# Design review: a nanobody against an SseB N-terminal domain protein

The nanobody covers a patch of strands and an adjoining helix on its target, an SseB protein N-terminal domain-containing protein from unclassified Nocardioides. All structures and outcomes here come from computational prediction and assessment of the interface, not from measurement.

Target sequence, possibly a single domain: MNDQQSTRQSPAPPVVYLPVQTDADGQVTDVKMLKLGDGRVALLAYTALDRLIDAWGDHQSWLLFETRKVDDIRQVKHFDVKLLDVDVPAELRPGPPQDVKA

Starting nanobody: QVQLVETGGGLVQAGGSLRLSCAASGNISSIFAMGWFRQAPGKQRELVAAIFRSGSANYADSVKGRFTISRDNTKGSVYLQMNSLKPEDTAVYYCAAPSVKGGRYDGTYWGRGTQVTVSS

Structure prediction before any mutation:
């Protein structure tokens, strides 16, 4: 067996993906957060797009942030912790877009 | 590329009310939230309230129950209704809007601020 794993954590990449809500025109309308079981609110960030898709499915909209600027979200929304590459409950994952016109 | 202009500040007696407005112009589709900050002399700037394009709003604990933020979805304008004002609410109030360009957070635009003075 080849054991080449490092015992040190890798540094965060310079850019991360954040799950967002968009409107029918594709414009960002909100930033998604996860309320944890202990009542804390978590901002979720993903180090690669495939990791976001694994967690949220391929219908989830996203926005790029420079990692050093992610805390700017505190200007408009409270969160207690930042979590990286975590899975979410299936009921939070969006399905295919739906046409809301009559 | 977005300009923010605050209006509605002024002098009011304690217990009174004011309504602040923030008008956005330019590429307003690029902003996804708008918030109010305030800074009193000798203090750090603090978040007061913010509202997302989704309608989701949040407030500082010090203003909950007294202030209400609302958004005109068609005009890119945001309002702060301030009731039961206290001398501690005296500050310059700034409007702020984080924006998106090319699928990326592009930083935050700030207004020049409007003075609110609450006399006892």
């Amino acid at each position: 067996m080849n054991d080449q794993q490092s015992t040190r954590q890798s540094p965060a990449p310079p850019v991360v993906y954040l799950p967002v809500q968009t409107d029918a025109d594709g414009q960002v309308t909100d930033v998604k957060m996860l309320k944890l079981g202990d009542g804390r609110v978590a901002l979720l960030a993903y180090t690669a797009l495939d990791r976001l898709i694994d967690a949220w499915g391929d219908h989830q909209s996203w926005l790029l942030f420079e990692t050093r600027k992610v805390d700017d979200i505190r200007q408009v929304k409270h969160f207690d912790v930042k979590l990286l590459d975590v899975d979410v409950p299936a009921e939070l994952r969006p399905g295919p877009p739906q046409d809301v016109k009559a | 590329q977005v300009q923010l202009v605050e209006t509605g500040g002024g002098l009011v007696q304690a217990g009174g009310s004011l309504r602040l407005s923030c008008a956005a112009s330019g590429n307003i589709s690029s902003i996804f939230a708008m918030g109010w900050f305030r800074q009193a002399p000798g203090k750090q700037r603090e978040l007061v309230a913010a509202i997302f394009r989704s309608g989701s709003a949040n407030y500082a604990d010090s203003v909950k129950g007294r202030f209400t933020i609302s958004r005109d979805n068609t005009k890119g304008s945001v309002y702060l209704q301030m009731n039961s004002l206290k001398p501690e609410d005296t500050a310059v109030y700034y409007c702020a809007a984080p924006s998106v360009k090319g699928g990326r957070y592009d930083g935050t635009y700030w207004g020049r601020g409007t003075q609110v003075t609450v006399s006892s």

Numbering is sequential along each chain, not by an antibody scheme. The binder's CDR2 pairs backbone to backbone with target T29, and CDR3 does the same with L64. Both loops also reach the target helix that carries K69, D72, Q75 and V76.

## Round 1: R53Q

Binder R53, in CDR2, forms a salt bridge with target D23 and both packs and backbone-bonds with T29. Relative to the starting design, R53Q makes the predicted interaction much weaker, and the change is dropped.

No reliable pose emerges. Glutamine keeps the backbone but is shorter and neutral, so lost reach or charge may be responsible.

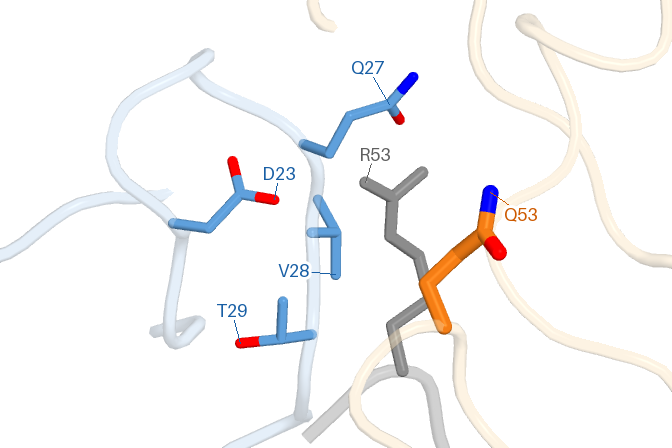
R53Q near target D23, Q27, V28 and T29, with the old side chain gray, the new one orange and target residues blue. Each close-up shows one of several predicted models, with close polar atoms joined by dashes; the text goes by what most predictions agree on, which may be fewer bonds.

## Round 2: S29F

Binder S29, in CDR1, only grazes target Q27. S29F strengthens predicted binding and enters the working design.

The phenylalanine also just brushes Q27, so the contacts do not explain the gain.

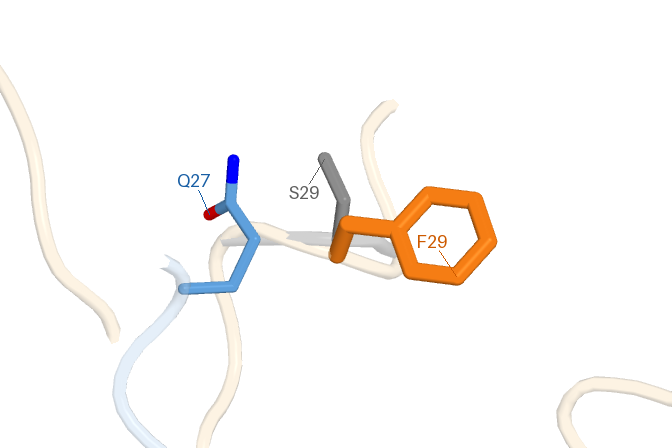
S29F beside target Q27.

## Round 3: S54N/Y105R

In CDR2, S54 lies against target T29 and D30, hydrogen-bonding to the T29 backbone and to D30. In CDR3, Y105 pairs with the L64 backbone, packs against F65, K69 and D72, and hydrogen-bonds to D72. Predicted binding under S54N/Y105R is severely impaired, and neither change is kept.

The variant has no convincing placement. Both strand pairings may be disturbed, but this round cannot apportion the damage.

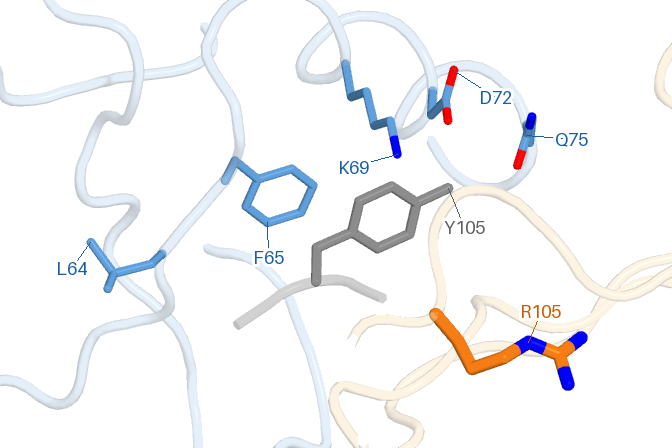
Y105R overlaid on the earlier design's pose, with target L64, F65, K69, D72 and Q75.

## Round 4: P98Y

P98, in CDR3, rests against target V76. The predicted effect of P98Y is a large improvement, and it joins S29F in the working design.

Tyrosine keeps V76, adds packing against D72 and hydrogen-bonds to Q75. Elsewhere, binder F32 gains I73 and F37 gains V76, while A33 leaves V76 and T108 loses its packing and hydrogen bond with Q75. A broad ring with a polar tip seems to suit a helix face that mixes nonpolar and polar side chains.

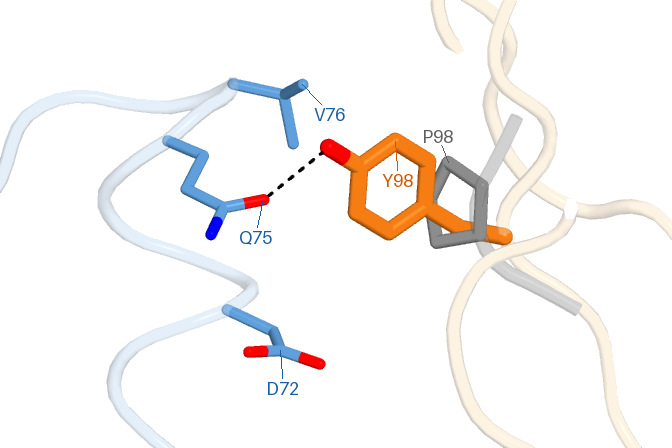
P98Y with target D72, Q75 and V76.

## Round 5: Y105R

Binder Y105 spans the target's strand at L64 and F65 and its helix at K69 and D72. Y105R alone is expected to render the binder far less potent than the working design, so tyrosine stays.

No dependable pose is found. Arginine could in principle pair with D72, but it gives up the ring and brings positive charge near K69. This change could account for round 3, leaving the effect of S54N unknown.

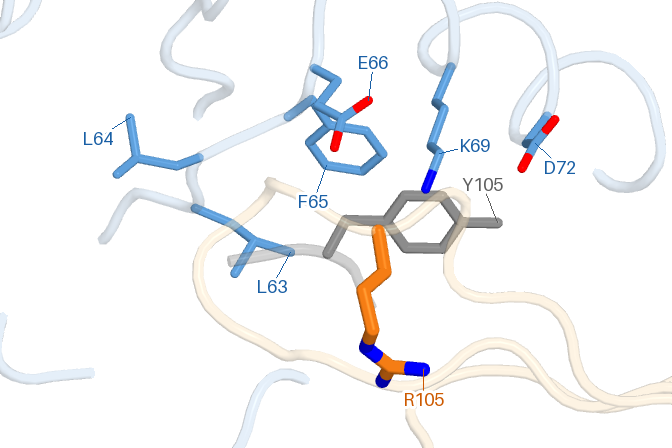
Y105R laid onto the earlier pose, with target L63, L64, F65, E66, K69 and D72.

## Round 6: F52Y

F52, in CDR2, sits against target D30, V76 and K77. Relative to the working design, F52Y makes the modelled interaction much weaker and is set aside.

Tyrosine touches the same residues, while binder F32 trades I73 for V31. These small shifts hardly explain the loss. Possibly the added hydroxyl is crowded, or buried without a partner.

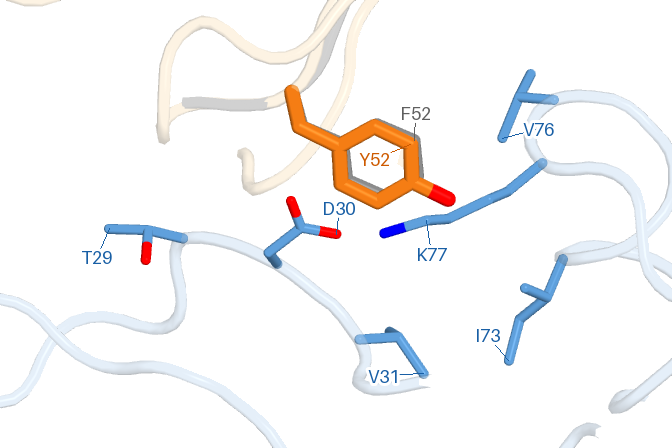
F52Y among target T29, D30, V31, I73, V76 and K77.

## Round 7: R104I

R104, in CDR3, leans on target L64. R104I leaves predicted binding essentially unchanged, and the working design keeps arginine.

Isoleucine meets L64 too. A hydrocarbon surface, which either side chain supplies, appears to be enough.

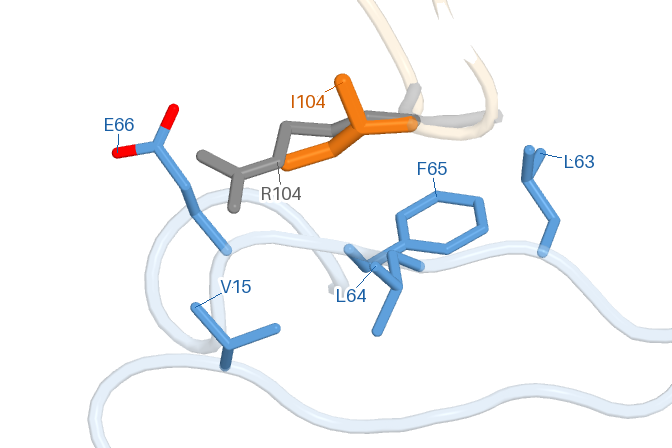
R104I near target V15, L63, L64, F65 and E66.

## Round 8: Y98V

Binder Y98 covers target D72 and V76 and hydrogen-bonds to Q75. Computed binding under Y98V is greatly impaired, so the change is discarded.

The binder finds no trustworthy pose. Valine is short and cannot make that hydrogen bond. Since the original proline does support a pose, loop shape may matter as well.

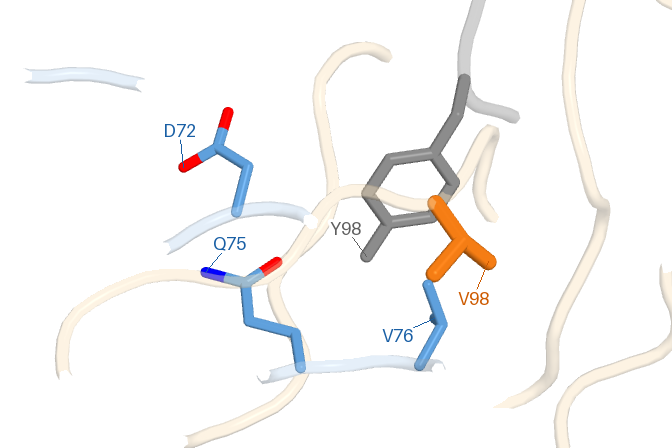
Y98V superposed on the earlier pose, with target D72, Q75 and V76.

## Round 9: Y98R

Arginine now replaces the same tyrosine against target D72, Q75 and V76. The prediction for Y98R is an impairment, and Y98 remains.

Arginine reproduces the packing and the Q75 hydrogen bond, and adds a salt bridge with D72. Its length and polar end plausibly preserve the pose, but the ion pair apparently does not compensate for losing a rigid ring.

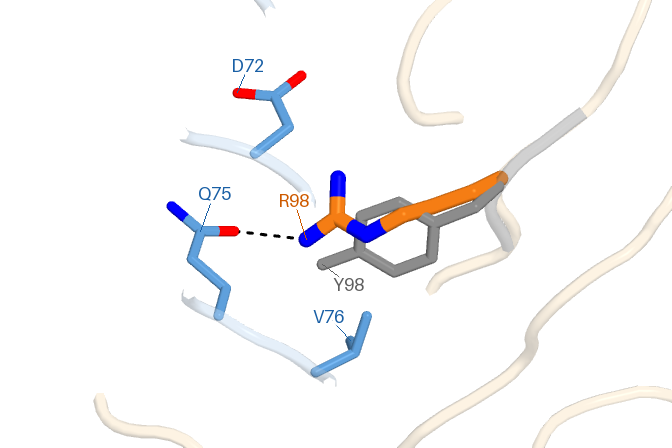
Y98R with target D72, Q75 and V76.

## Round 10: F52R

Binder F52 lies between D30 on the target's strand and V76 and K77 at the helix end. F52R is predicted to render the binder much less potent and is not adopted.

No credible pose results. Although D30 offers an opposite charge, placing arginine beside V76 and K77 probably costs more than it returns.

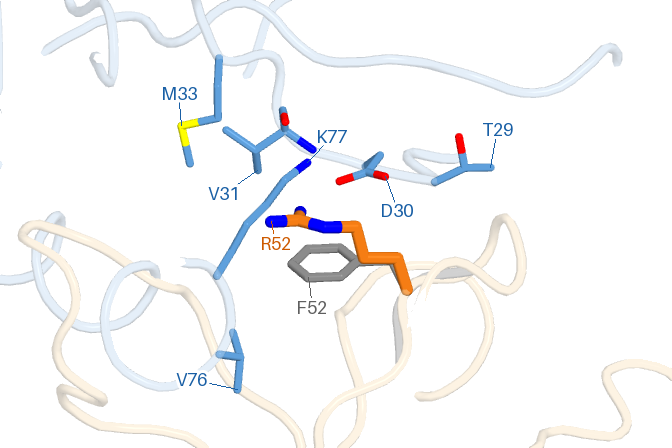
F52R placed on the earlier pose, with target T29, D30, V31, M33, V76 and K77.

## Round 11: Y98M

Methionine replaces binder Y98, which packs on target D72 and V76 and bonds to Q75. Relative to the working design, Y98M makes the predicted interaction far weaker and is dropped.

The binder takes a different pose, in which M98 has no consistent target contact. Length without a ring or a good hydrogen-bonding group seems insufficient.

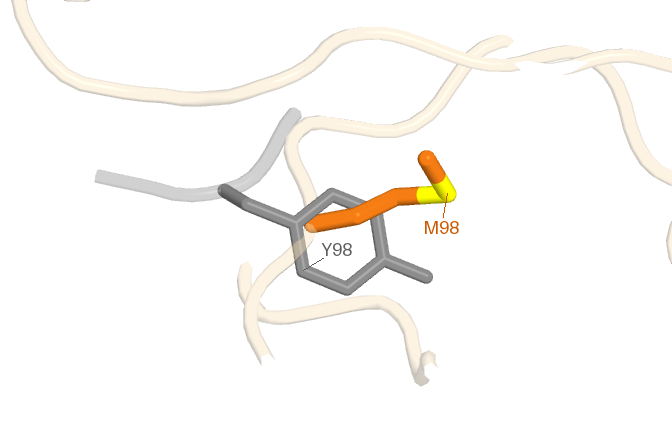
Y98M with the old binder laid onto the new pose, where no target residue is close enough to draw.

## Round 12: Y98I

Isoleucine takes the place of Y98 at the target's D72, Q75 and V76. Y98I sharply weakens predicted binding, and tyrosine is retained.

The placement is unreliable, as with valine. Both are nonpolar and branch next to the backbone, which may suit neither the loop nor the polar residues opposite.

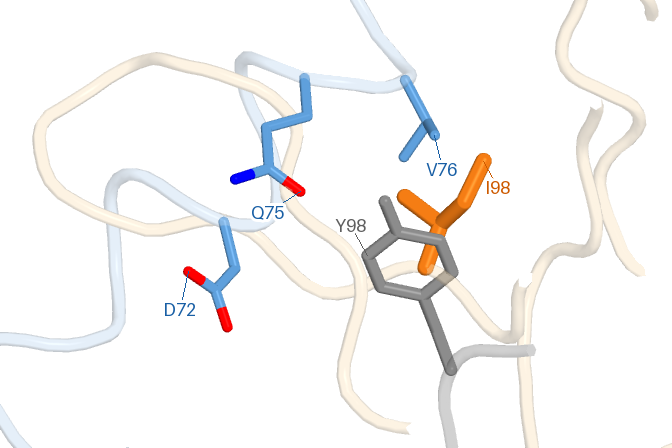
Y98I overlaid on the earlier pose, with target D72, Q75 and V76.

## Round 13: Y105L

Binder Y105 bonds to the target's L64 backbone and D72, and packs along F65 and K69. Modelled binding under Y105L is heavily impaired, so it is not carried forward.

There is no well-defined pose. Leucine adds no charge, so repulsion cannot explain both replacements here. The ring, its hydroxyl or both are the likelier requirement.

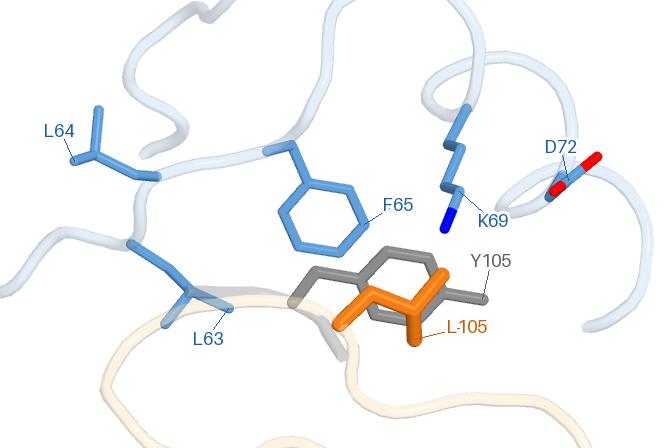
Y105L with target L63, L64, F65, K69 and D72.

## Round 14: F52L

Leucine replaces binder F52 against target D30, V76 and K77. F52L is predicted to be roughly a wash, and phenylalanine stays.

Leucine keeps those contacts. Binder F29, A33 and L47 gain packing on Q27, V76 and Q75 respectively, while F37 leaves V76, Y98 leaves D72, and N58 loses its hydrogen bond to the V76 backbone. Given the tyrosine and arginine results, position 52 seems to need a nonpolar side chain, though not necessarily an aromatic one.

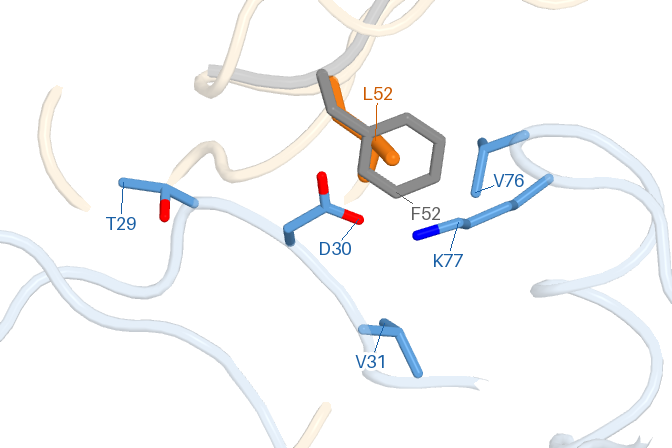
F52L among target T29, D30, V31, V76 and K77.

## Round 15: G103T/T108P

In CDR3, G103 pairs with the target's L64 backbone, and T108 now only skims D72 and Q75. G103T/T108P is expected to render the binder more potent, and both changes enter the working design.

Threonine keeps the backbone bond and adds packing against W62, while proline remains marginal to the interface. Binder Y105 gains L63, and the G107 backbone hydrogen-bonds to K69. Extra packing or a stiffer loop could be responsible, and this round does not separate them.

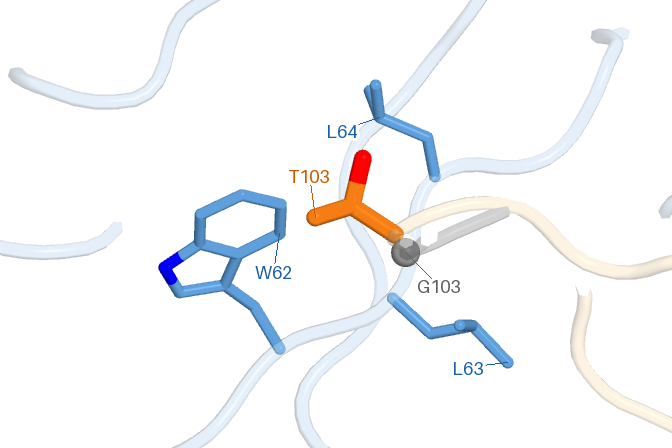
G103T beside target W62, L63 and L64.

## Round 16: T103G

Binder T103 touches target W62 and backbone-bonds to L64. Relative to the working design, T103G makes the predicted interaction neither stronger nor weaker, so threonine stays.

Glycine keeps the backbone bond but loses W62, while binder Y98 loses D72 and Y105 loses L63. Since P108 is still present, it probably supplies most of the previous gain, perhaps by restraining CDR3.

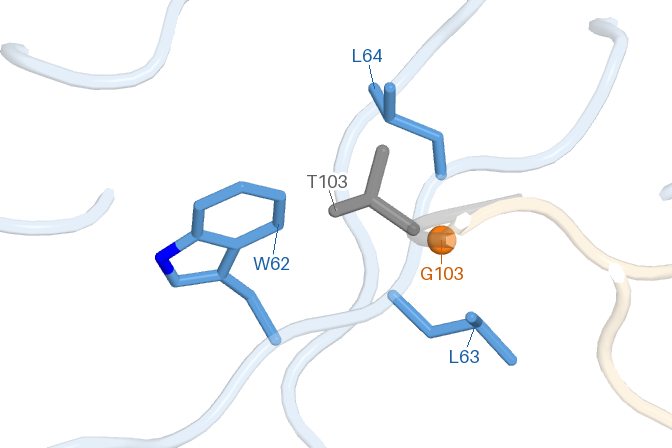
T103G beside target W62, L63 and L64.

## What this target wants

The best design is S29F/P98Y/G103T/T108P, with a confidently modelled interface and far stronger predicted binding than the start.

Final nanobody: QVQLVETGGGLVQAGGSLRLSCAASGNIFSIFAMGWFRQAPGKQRELVAAIFRSGSANYADSVKGRFTISRDNTKGSVYLQMNSLKPEDTAVYYCAAYSVKGTRYDGPYWGRGTQVTVSS

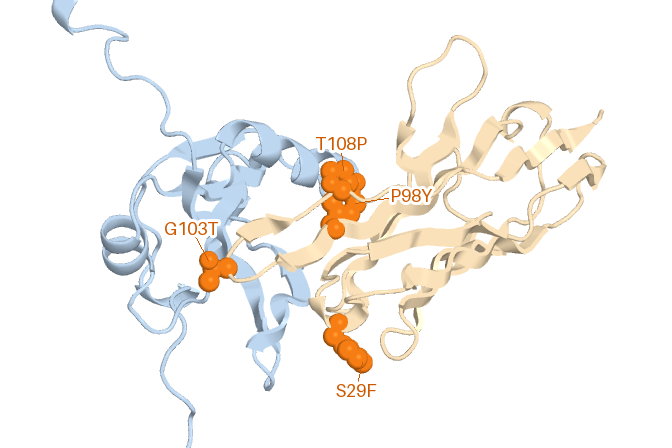
The final complex, with the target pale blue, the binder pale orange and the changed side chains as orange spheres.

The predictions favor tyrosine at binder positions 98 and 105, where a ring can pack along the target helix while a hydroxyl bonds to Q75 or D72. Position 52 wants phenylalanine or leucine against V76. R53 and S54 hold the pairing with T29. Arginine is preferred to glutamine at 53, although its D23 salt bridge is absent from the final model, and S54 is untested alone.

F29 and probably P108 help despite little direct contact. Positions 103 and 104 are more forgiving, accepting glycine or threonine and arginine or isoleucine respectively, even though R104 forms a salt bridge with target E66 in the final model.

The predictions argue against aliphatic replacements for either tyrosine, a polar tip at 52, and arginine at 52, 98 or 105, however inviting the target's nearby aspartates look.